User: The site on this DUF4440 domain-containing protein mixes aliphatic and aromatic side chains with charged and polar ones. How can a nanobody cover the greasy parts without leaving buried polar groups unpaired?

Target: MHSYNTRQNPDVVTRLLHPSFREVGRSGNRFDYEETLASLKGEANSAGLIHSQDYECIELEPYTQLLLYKSAWVDESCVISTFTQCSSIWVFTGQSWQMQYHQGTPCASFEFVSAVVG

Starting nanobody: EVQLLESGGGLVQPGGSLRLSCAASGRFLLGILMAWFRQAPGKERELVSEINGPGFKNYADSVKGRFTISRDNSKNTLYLQMNSLKPEDTAVYYCNAVNWGSDPGDNYWGQGTLVTVSS

A model of the two together, with the target as the first chain:
């Protein structure tokens, strides 16, 4: 099977997130690294995907980047929902770049940029 | 159903080159963290290379200087250029995409493409 046991992947958290990670979700609730890790461990795979587009990266300092993008949820019936303006702060730890902050803000729908692959 | 679709694997002699591609089947998929993993027979799956949202790249020590990860934003396609291939590089190579949107991020895997390096 090409899917890695379908559990939410703790390796993703350690690859992606800075240990001091903080997030404010669409609900306005705040989460830290440990809460995020626990949430991912308890989550089953869903029958849809997260789409993202319109990446813009702004250098704040040589070792600190602000990444902006849009995201939405696409279910298996191709219904699109959960439109979000996303921001994240990435920092260089001396060995790798990790996300230290993420915020998702509900937004109006936007048109997907897509390409058909035959 | 949407899957990451790898292509470009095959049989190659030691010292040869291959370029792997990864694209979403029938839909556009952009990942905030994209990666190539590989799994040789009887071994655990291992990270080969990754490229993140800001565009920074990381490589496993065993492939540094030989492999180059890249993405083409206009095609939303991830690539792995593999040069100076060795028998030890024989494995199934998997594309991985991580997105982070409203809440906990999603993790997507391709089905894999076989790379065989032998005389």
């Amino acid at each position: 099977m090409h899917s890695y046991n379908t559990r939410q992947n703790p390796d993703v958290v350690t690859r992606l997130l800075h240990p001091s990670f903080r997030e404010v979700g669409r609900s306005g609730n705040r989460f830290d690294y440990e809460e995020t890790l626990a949430s991912l461990k308890g989550e089953a795979n869903s029958a849809g995907l997260i789409h993202s587009q319109d990446y813009e990266c702004i250098e704040l300092e040589p070792y600190t980047q602000l990444l902006l993008y849009k995201s939405a949820w696409v279910d298996e019936s191709c219904v699109i929902s959960t439109f979000t303006q996303c921001s994240s702060i990435w920092v260089f730890t001396g060995q790798s770049w990790q996300m230290q902050y993420h915020q998702g803000t509900p937004c109006a729908s936007f048109e997907f940029v897509s390409a058909v692959v035959g | 159903e949407v899957q990451l679709l790898e292509s470009g694997g095959g049989l190659v002699q030691p010292g040869g080159s291959l370029r792997l591609s990864c694209a979403a089947s029938g839909r556009f998929l952009l990942g905030i963290l994209m990666a190539w993993f590989r799994q040789a027979p009887g071994k655990e799956r291992e990270l080969v290379s990754e490229i993140n949202g800001p565009g920074f790249k990381n490589y496993a020590d065993s492939v540094k200087g030989r492999f180059t990860i890249s993405r083409d934003n206009s095609k939303n396609t991830l690539y792995l250029q593999m040069n100076s291939l060795k028998p030890e590089d024989t494995a199934v190579y998997y594309c991985n995409a991580v997105n982070w949107g409203s809440d906990p991020g999603d993790n997507y895997w391709g089905q894999g493409t076989l790379v065989t390096v032998s005389s």

Reply: It has to match both shape and hydrogen bonding. All structures and binding effects here come from computation, not experiment. Numbering runs sequentially along each chain, with no antibody scheme. Every change is in the binder, and each variant is compared with the reference, the best design so far.

User: What happens with F to Y at position 56 and Y to D at position 108?

Reply: This variant is expected to be a weaker binder. In CDR2, Y56 gains a hydrogen bond to target Q65 but loses the packing against target W97. In CDR3, D108 gives up tyrosine's light contact with target G48, L49 and I50.

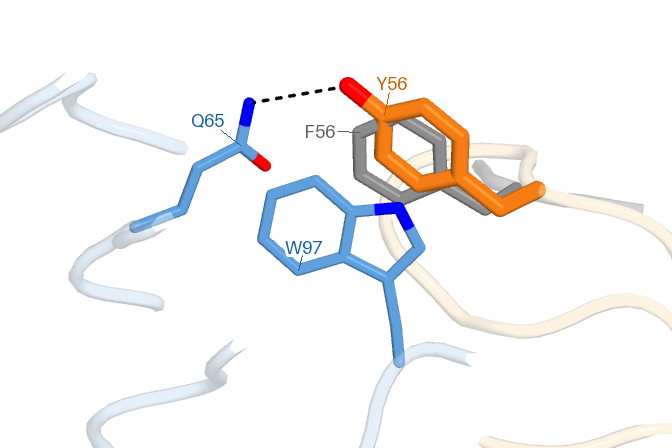
F to Y at position 56 near target Q65 and W97, with the old side chain gray, the new orange and the target blue. Only one of the repeated predictions is pictured each time, with dashes for its possible hydrogen bonds; a bond that most other predictions lack is treated as absent in the text.

User: And G to Y at position 101 with P to N at position 104?

Reply: It is far inferior by the score, with no reliable placement. G101 lies close to target E23, Y69 and H102, where a ring may lack room. The change also removes P104, which rests on target L40.

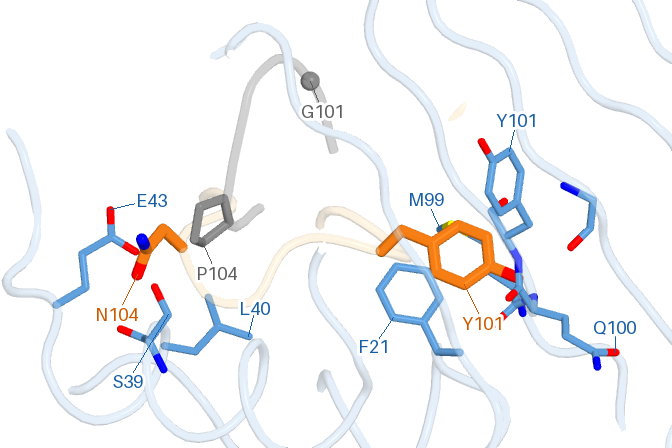
G to Y at position 101 and P to N at position 104, overlaid on the reference pose near target F21, L40 and M99.

User: What about L to D at position 30 and N to D at position 107?

Reply: Much weaker binding is expected, and the complex is uncertain. In the reference, L30 grazes target Y55 and N107 meets target V12; carboxylates may be poorly compensated beside these uncharged groups.

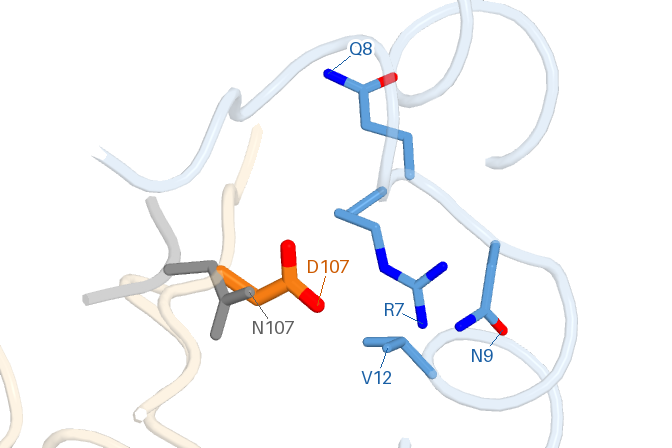
N to D at position 107 near target N9 and V12.

User: How about F to N at position 56 and N to I at position 99?

Reply: This variant is far superior by the score and becomes the reference. N56 keeps contact with target W97 and hydrogen-bonds to target Q65. I99 gives up two hydrogen bonds but stays against target I50, plausibly a good nonpolar match. The binder shifts, bringing its I32 onto target L16 and M99. Neither change can be credited alone.

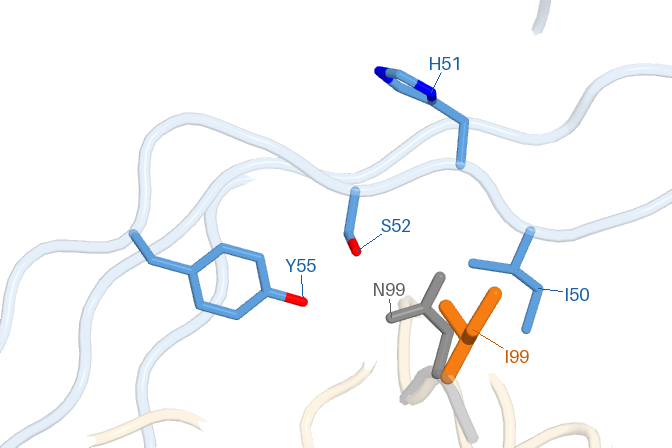
N to I at position 99 near target I50 and S52.

User: What follows from L to D at position 30 with G to S at position 101?

Reply: A much weaker binder is predicted. D30 still meets target Y55 but loses a backbone hydrogen bond to target S52. S101 reaches target I50, though burying these polar groups may cost more than it returns.

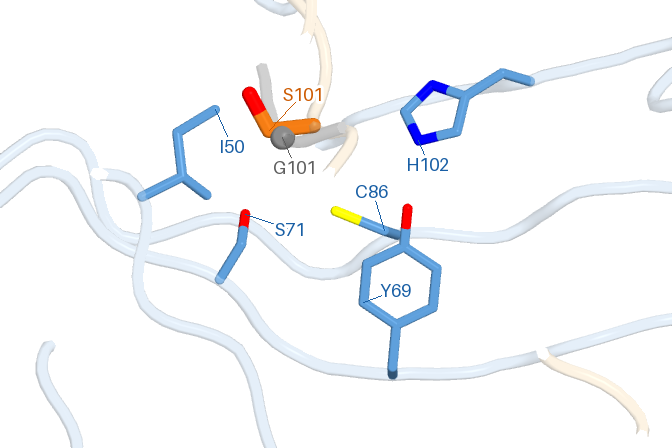
G to S at position 101 near target I50, Y69 and H102.

User: Consider G to T at position 31, L to P at position 33 and D to E at position 106.

Reply: The variant is far inferior by the score and has no dependable pose. Proline replaces a leucine resting on target L16 and may distort the backbone. The other changes could disturb the fit at target Y55 and I50.

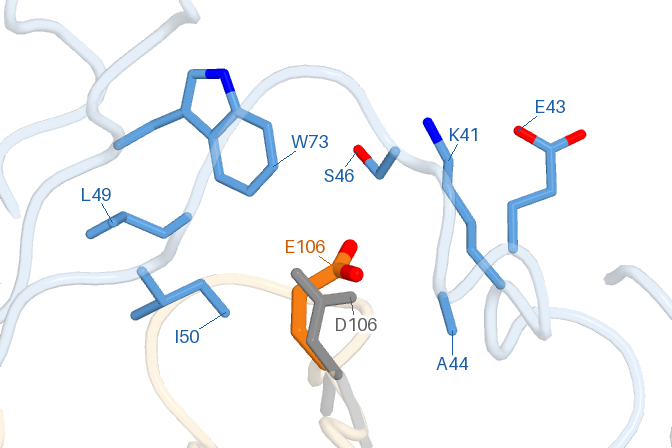
D to E at position 106 near target I50 and W73.

User: And G to A at position 31 with N to Y at position 56?

Reply: It is expected to bind much more weakly. A31 still skims target Y55, and Y56 retains target Q65 and W97, so the local contacts explain little. Binder I32 does lose target L16, Y55 and M99.

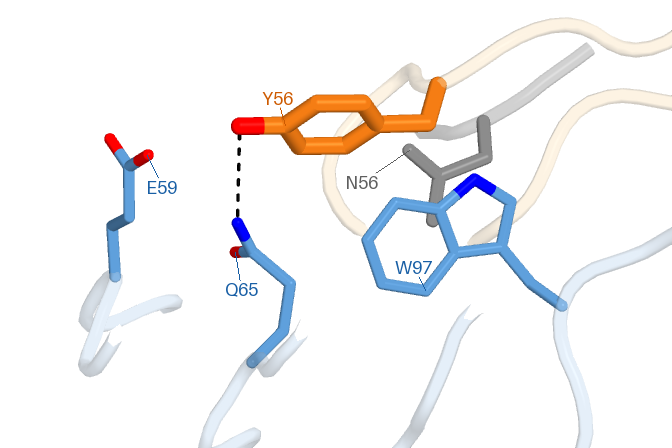
N to Y at position 56 near target Q65 and W97.

User: What of D to Q at position 106 and N to E at position 107?

Reply: The pair is superior by the score and is carried forward. D106 only leans on target I50, whereas Q106 also hydrogen-bonds to target S46 and the backbone of G48 and I50. A longer amide that both donates and accepts may suit that loop. E107 trades a hydrogen bond with target N9 for contact with target V12.

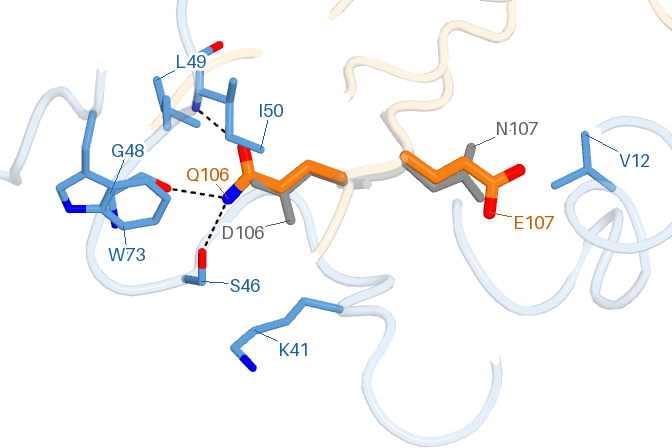
D to Q at position 106 and N to E at position 107 near target V12, S46 and I50.

User: How do F to S at position 28 and P to G at position 54 fare?

Reply: They are expected to make a much weaker binder. S28 loses the ring's contacts with target H51, S52 and Q53. P54 nestles against target C57, Q65, L67 and W90, a patch glycine hardly reaches. The pose moves, and lost packing probably outweighs a new salt bridge from E107 to target R15.

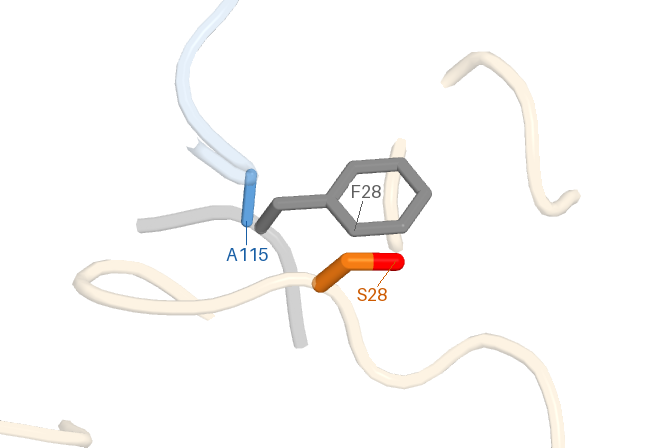
F to S at position 28 near target A115, with the old binder overlaid on the new pose.

User: What about P to W at position 54 and G to T at position 101?

Reply: By the score this is far inferior, and no convincing complex emerges. Tryptophan may overfill proline's place beside target W90, or branched threonine may crowd target Y69 and H102.

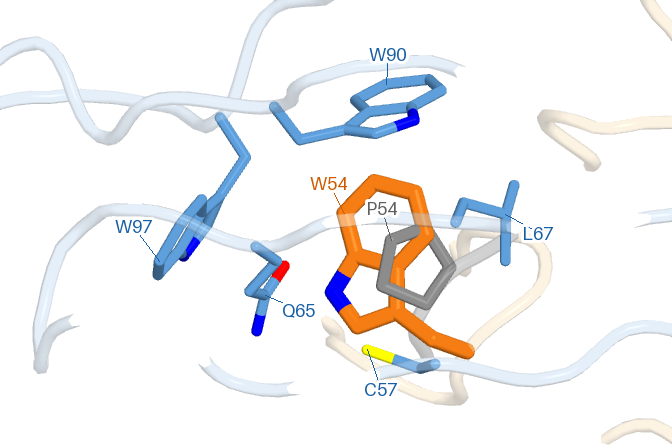
P to W at position 54, overlaid on the reference pose near target C57, L67 and W90.

User: And P to G at position 54 with W to F at position 100?

Reply: Weaker binding is expected. G54 again loses proline's packing, and the binder shifts. F100 keeps target L16, F21, T36, M99 and H102, but loses target L17, L40 and the hydrogen bond to target E23, since its ring has no donor.

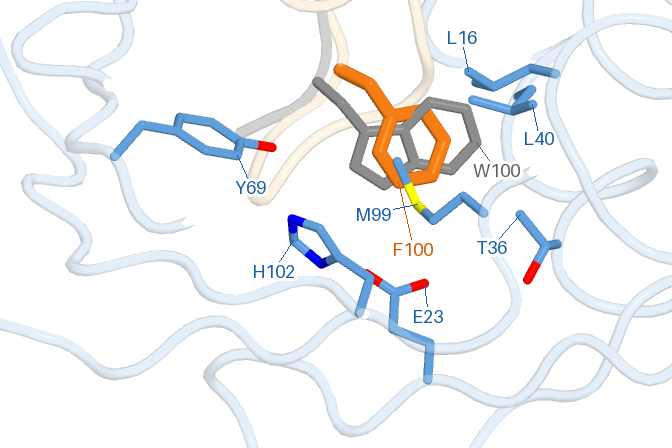
W to F at position 100 near target L16, E23 and M99.

User: Take S to T at position 102 and Y to N at position 108.

Reply: That variant is inferior by the score. T102 settles against target T82, but N108 loses tyrosine's contacts with target A44 and L49, perhaps leaving nonpolar surface uncovered.

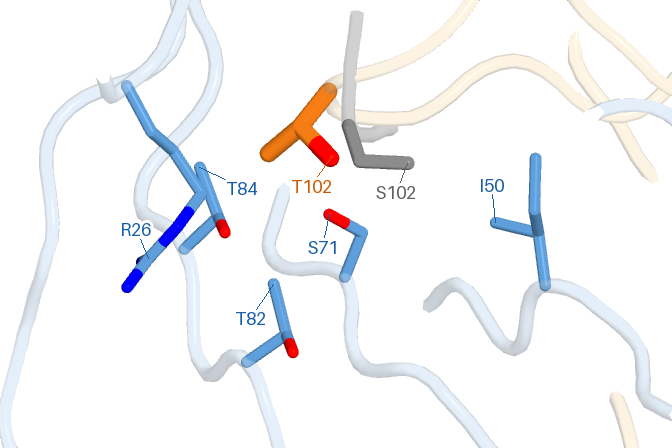
S to T at position 102 near target T82 and T84.

User: What happens with L to I at position 29, I to V at position 32 and W to F at position 100?

Reply: This is expected to be a stronger binder, and it becomes the reference. I29 reaches target L49, where leucine has no stable partner. The smaller V32 keeps target Y69, W90 and M99 while releasing L16 and Y55. F100 stays in its pocket without the hydrogen bond to target E23. Since phenylalanine appears in both a loss and a gain, it seems tolerated, but its own benefit is unproven.

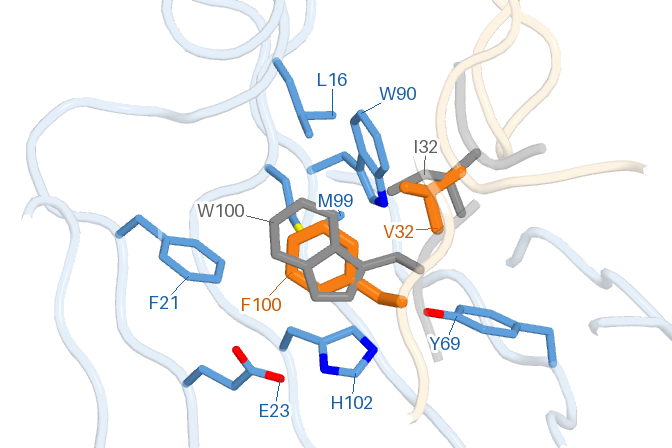
W to F at position 100 and I to V at position 32 near target E23, Y69, W90 and M99.

User: How about L to R at position 33 with G to Y at position 101?

Reply: It is far inferior by the score. R33 keeps target L16 and hydrogen-bonds to the backbone of target V12, while Y101 meets target I50 and W73. However, the binder moves, possibly to accommodate the ring, losing framework contacts with target G48 and L49 and a backbone bond to target V117.

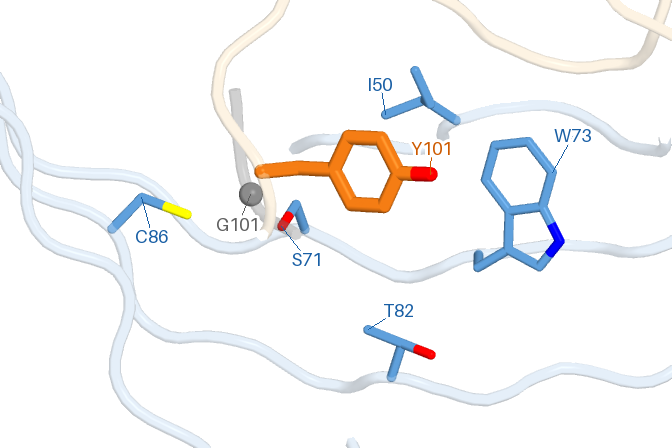
G to Y at position 101 near target I50 and W73.

User: And L to I at position 30, G to S at position 31 and L to F at position 33?

Reply: The prediction is a much weaker binder. I30 adds target Y55, which S31 only brushes, and F33 adds target V12. Extra bulk may drive the accompanying shift, which breaks those same contacts with target G48, L49 and V117.

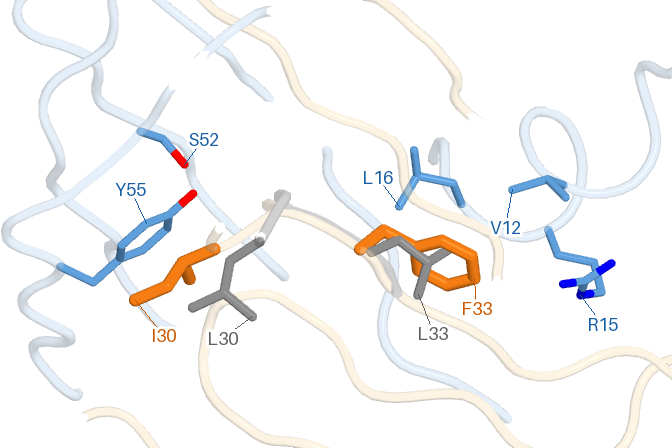
L to I at position 30 and L to F at position 33 near target V12, L16 and Y55.

User: Consider V to I at position 32, N to F at position 56 and P to Y at position 104.

Reply: Together they are far inferior by the score. I32 adds target L67, and Y104 exchanges target S39 for I50 and W73. F56 cannot make asparagine's hydrogen bonds to target Q65 and W97, which is one possible cause.

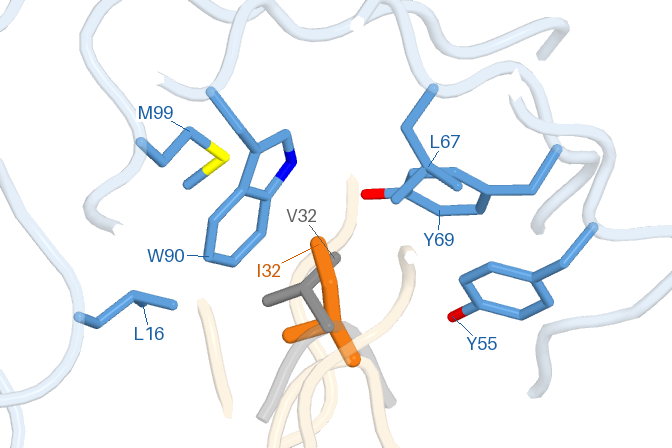
V to I at position 32 near target L67, Y69 and W90.

User: What of G to V at position 53 and S to T at position 102?

Reply: Binding is expected to be much weaker. V53 presses on target Y55 and L67, which glycine only approaches, while T102 remains marginal at target I50. Valine may act as a wedge: the pose shifts, and CDR1 loses contacts with target A115 and V117.

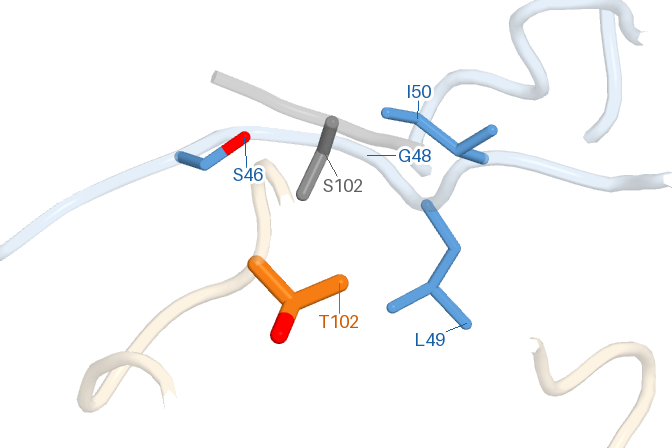
S to T at position 102 near target L49 and I50, with the old binder overlaid on the new pose.

User: And F to E at position 28 with P to T at position 104?

Reply: This variant is far inferior by the score. F28 covers target A115 and V117 and pairs with the former's backbone, whereas E28 finds no lasting partner, plausibly because charge suits that patch poorly. T104 leaves target S39 for I50 as the binder repositions.

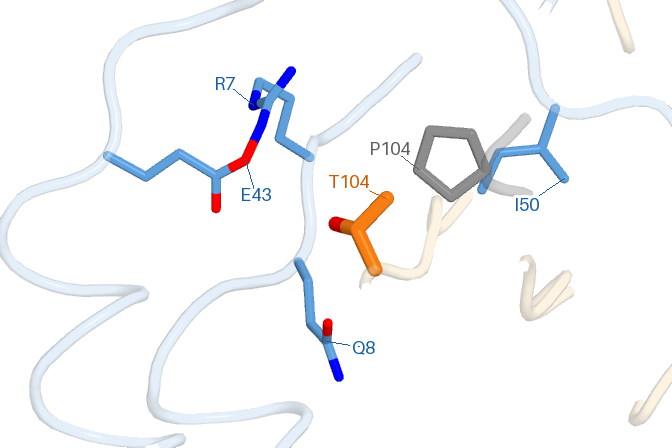
P to T at position 104 near target E43 and I50, with the old binder overlaid on the new pose.

User: Which design is best overall?

Reply: The one carrying I29, V32, N56, I99, F100, Q106 and E107. It is expected to be a much stronger binder than the start, and its interface is confidently modelled.

Its sequence: EVQLLESGGGLVQPGGSLRLSCAASGRFILGVLMAWFRQAPGKERELVSEINGPGNKNYADSVKGRFTISRDNSKNTLYLQMNSLKPEDTAVYYCNAVIFGSDPGQEYWGQGTLVTVSS

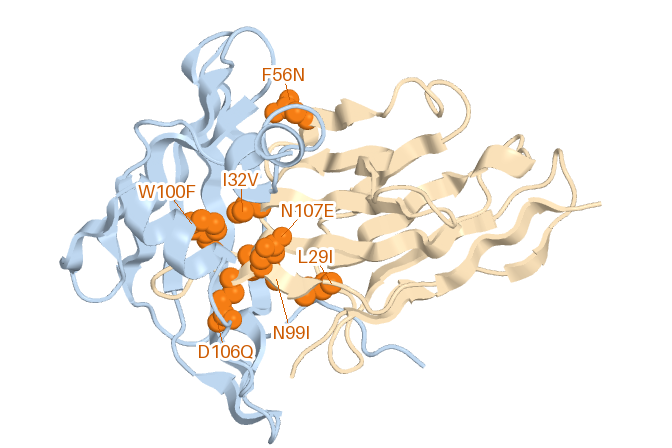
The whole final complex, target pale blue and binder pale orange, with side chains that differ from the start as orange spheres.

User: So what does this target want from a binder?

Reply: The predictions favor an aromatic ring at binder position 100 against target L16, M99 and H102, supported by aliphatic side chains: V32 on target Y69 and W90, L33 on target L16, I29 on target L49 and I99 on target I50. They also favor compact P54 beside target L67 and hydrophobic F28 on the target's tail. Amides at binder positions 56 and 106 supply hydrogen bonds, and the unchanged binder E50 pairs with target R15.

Because the changes come in groups, single-position rules are inferences. In the binder, the predictions argue against enlarging G31, G53 or G101, putting acids at 28 or 30 or aromatics at 56, and replacing L33, P54, P104 or Y108. An extra local contact is a poor trade when it displaces the rest of the interface.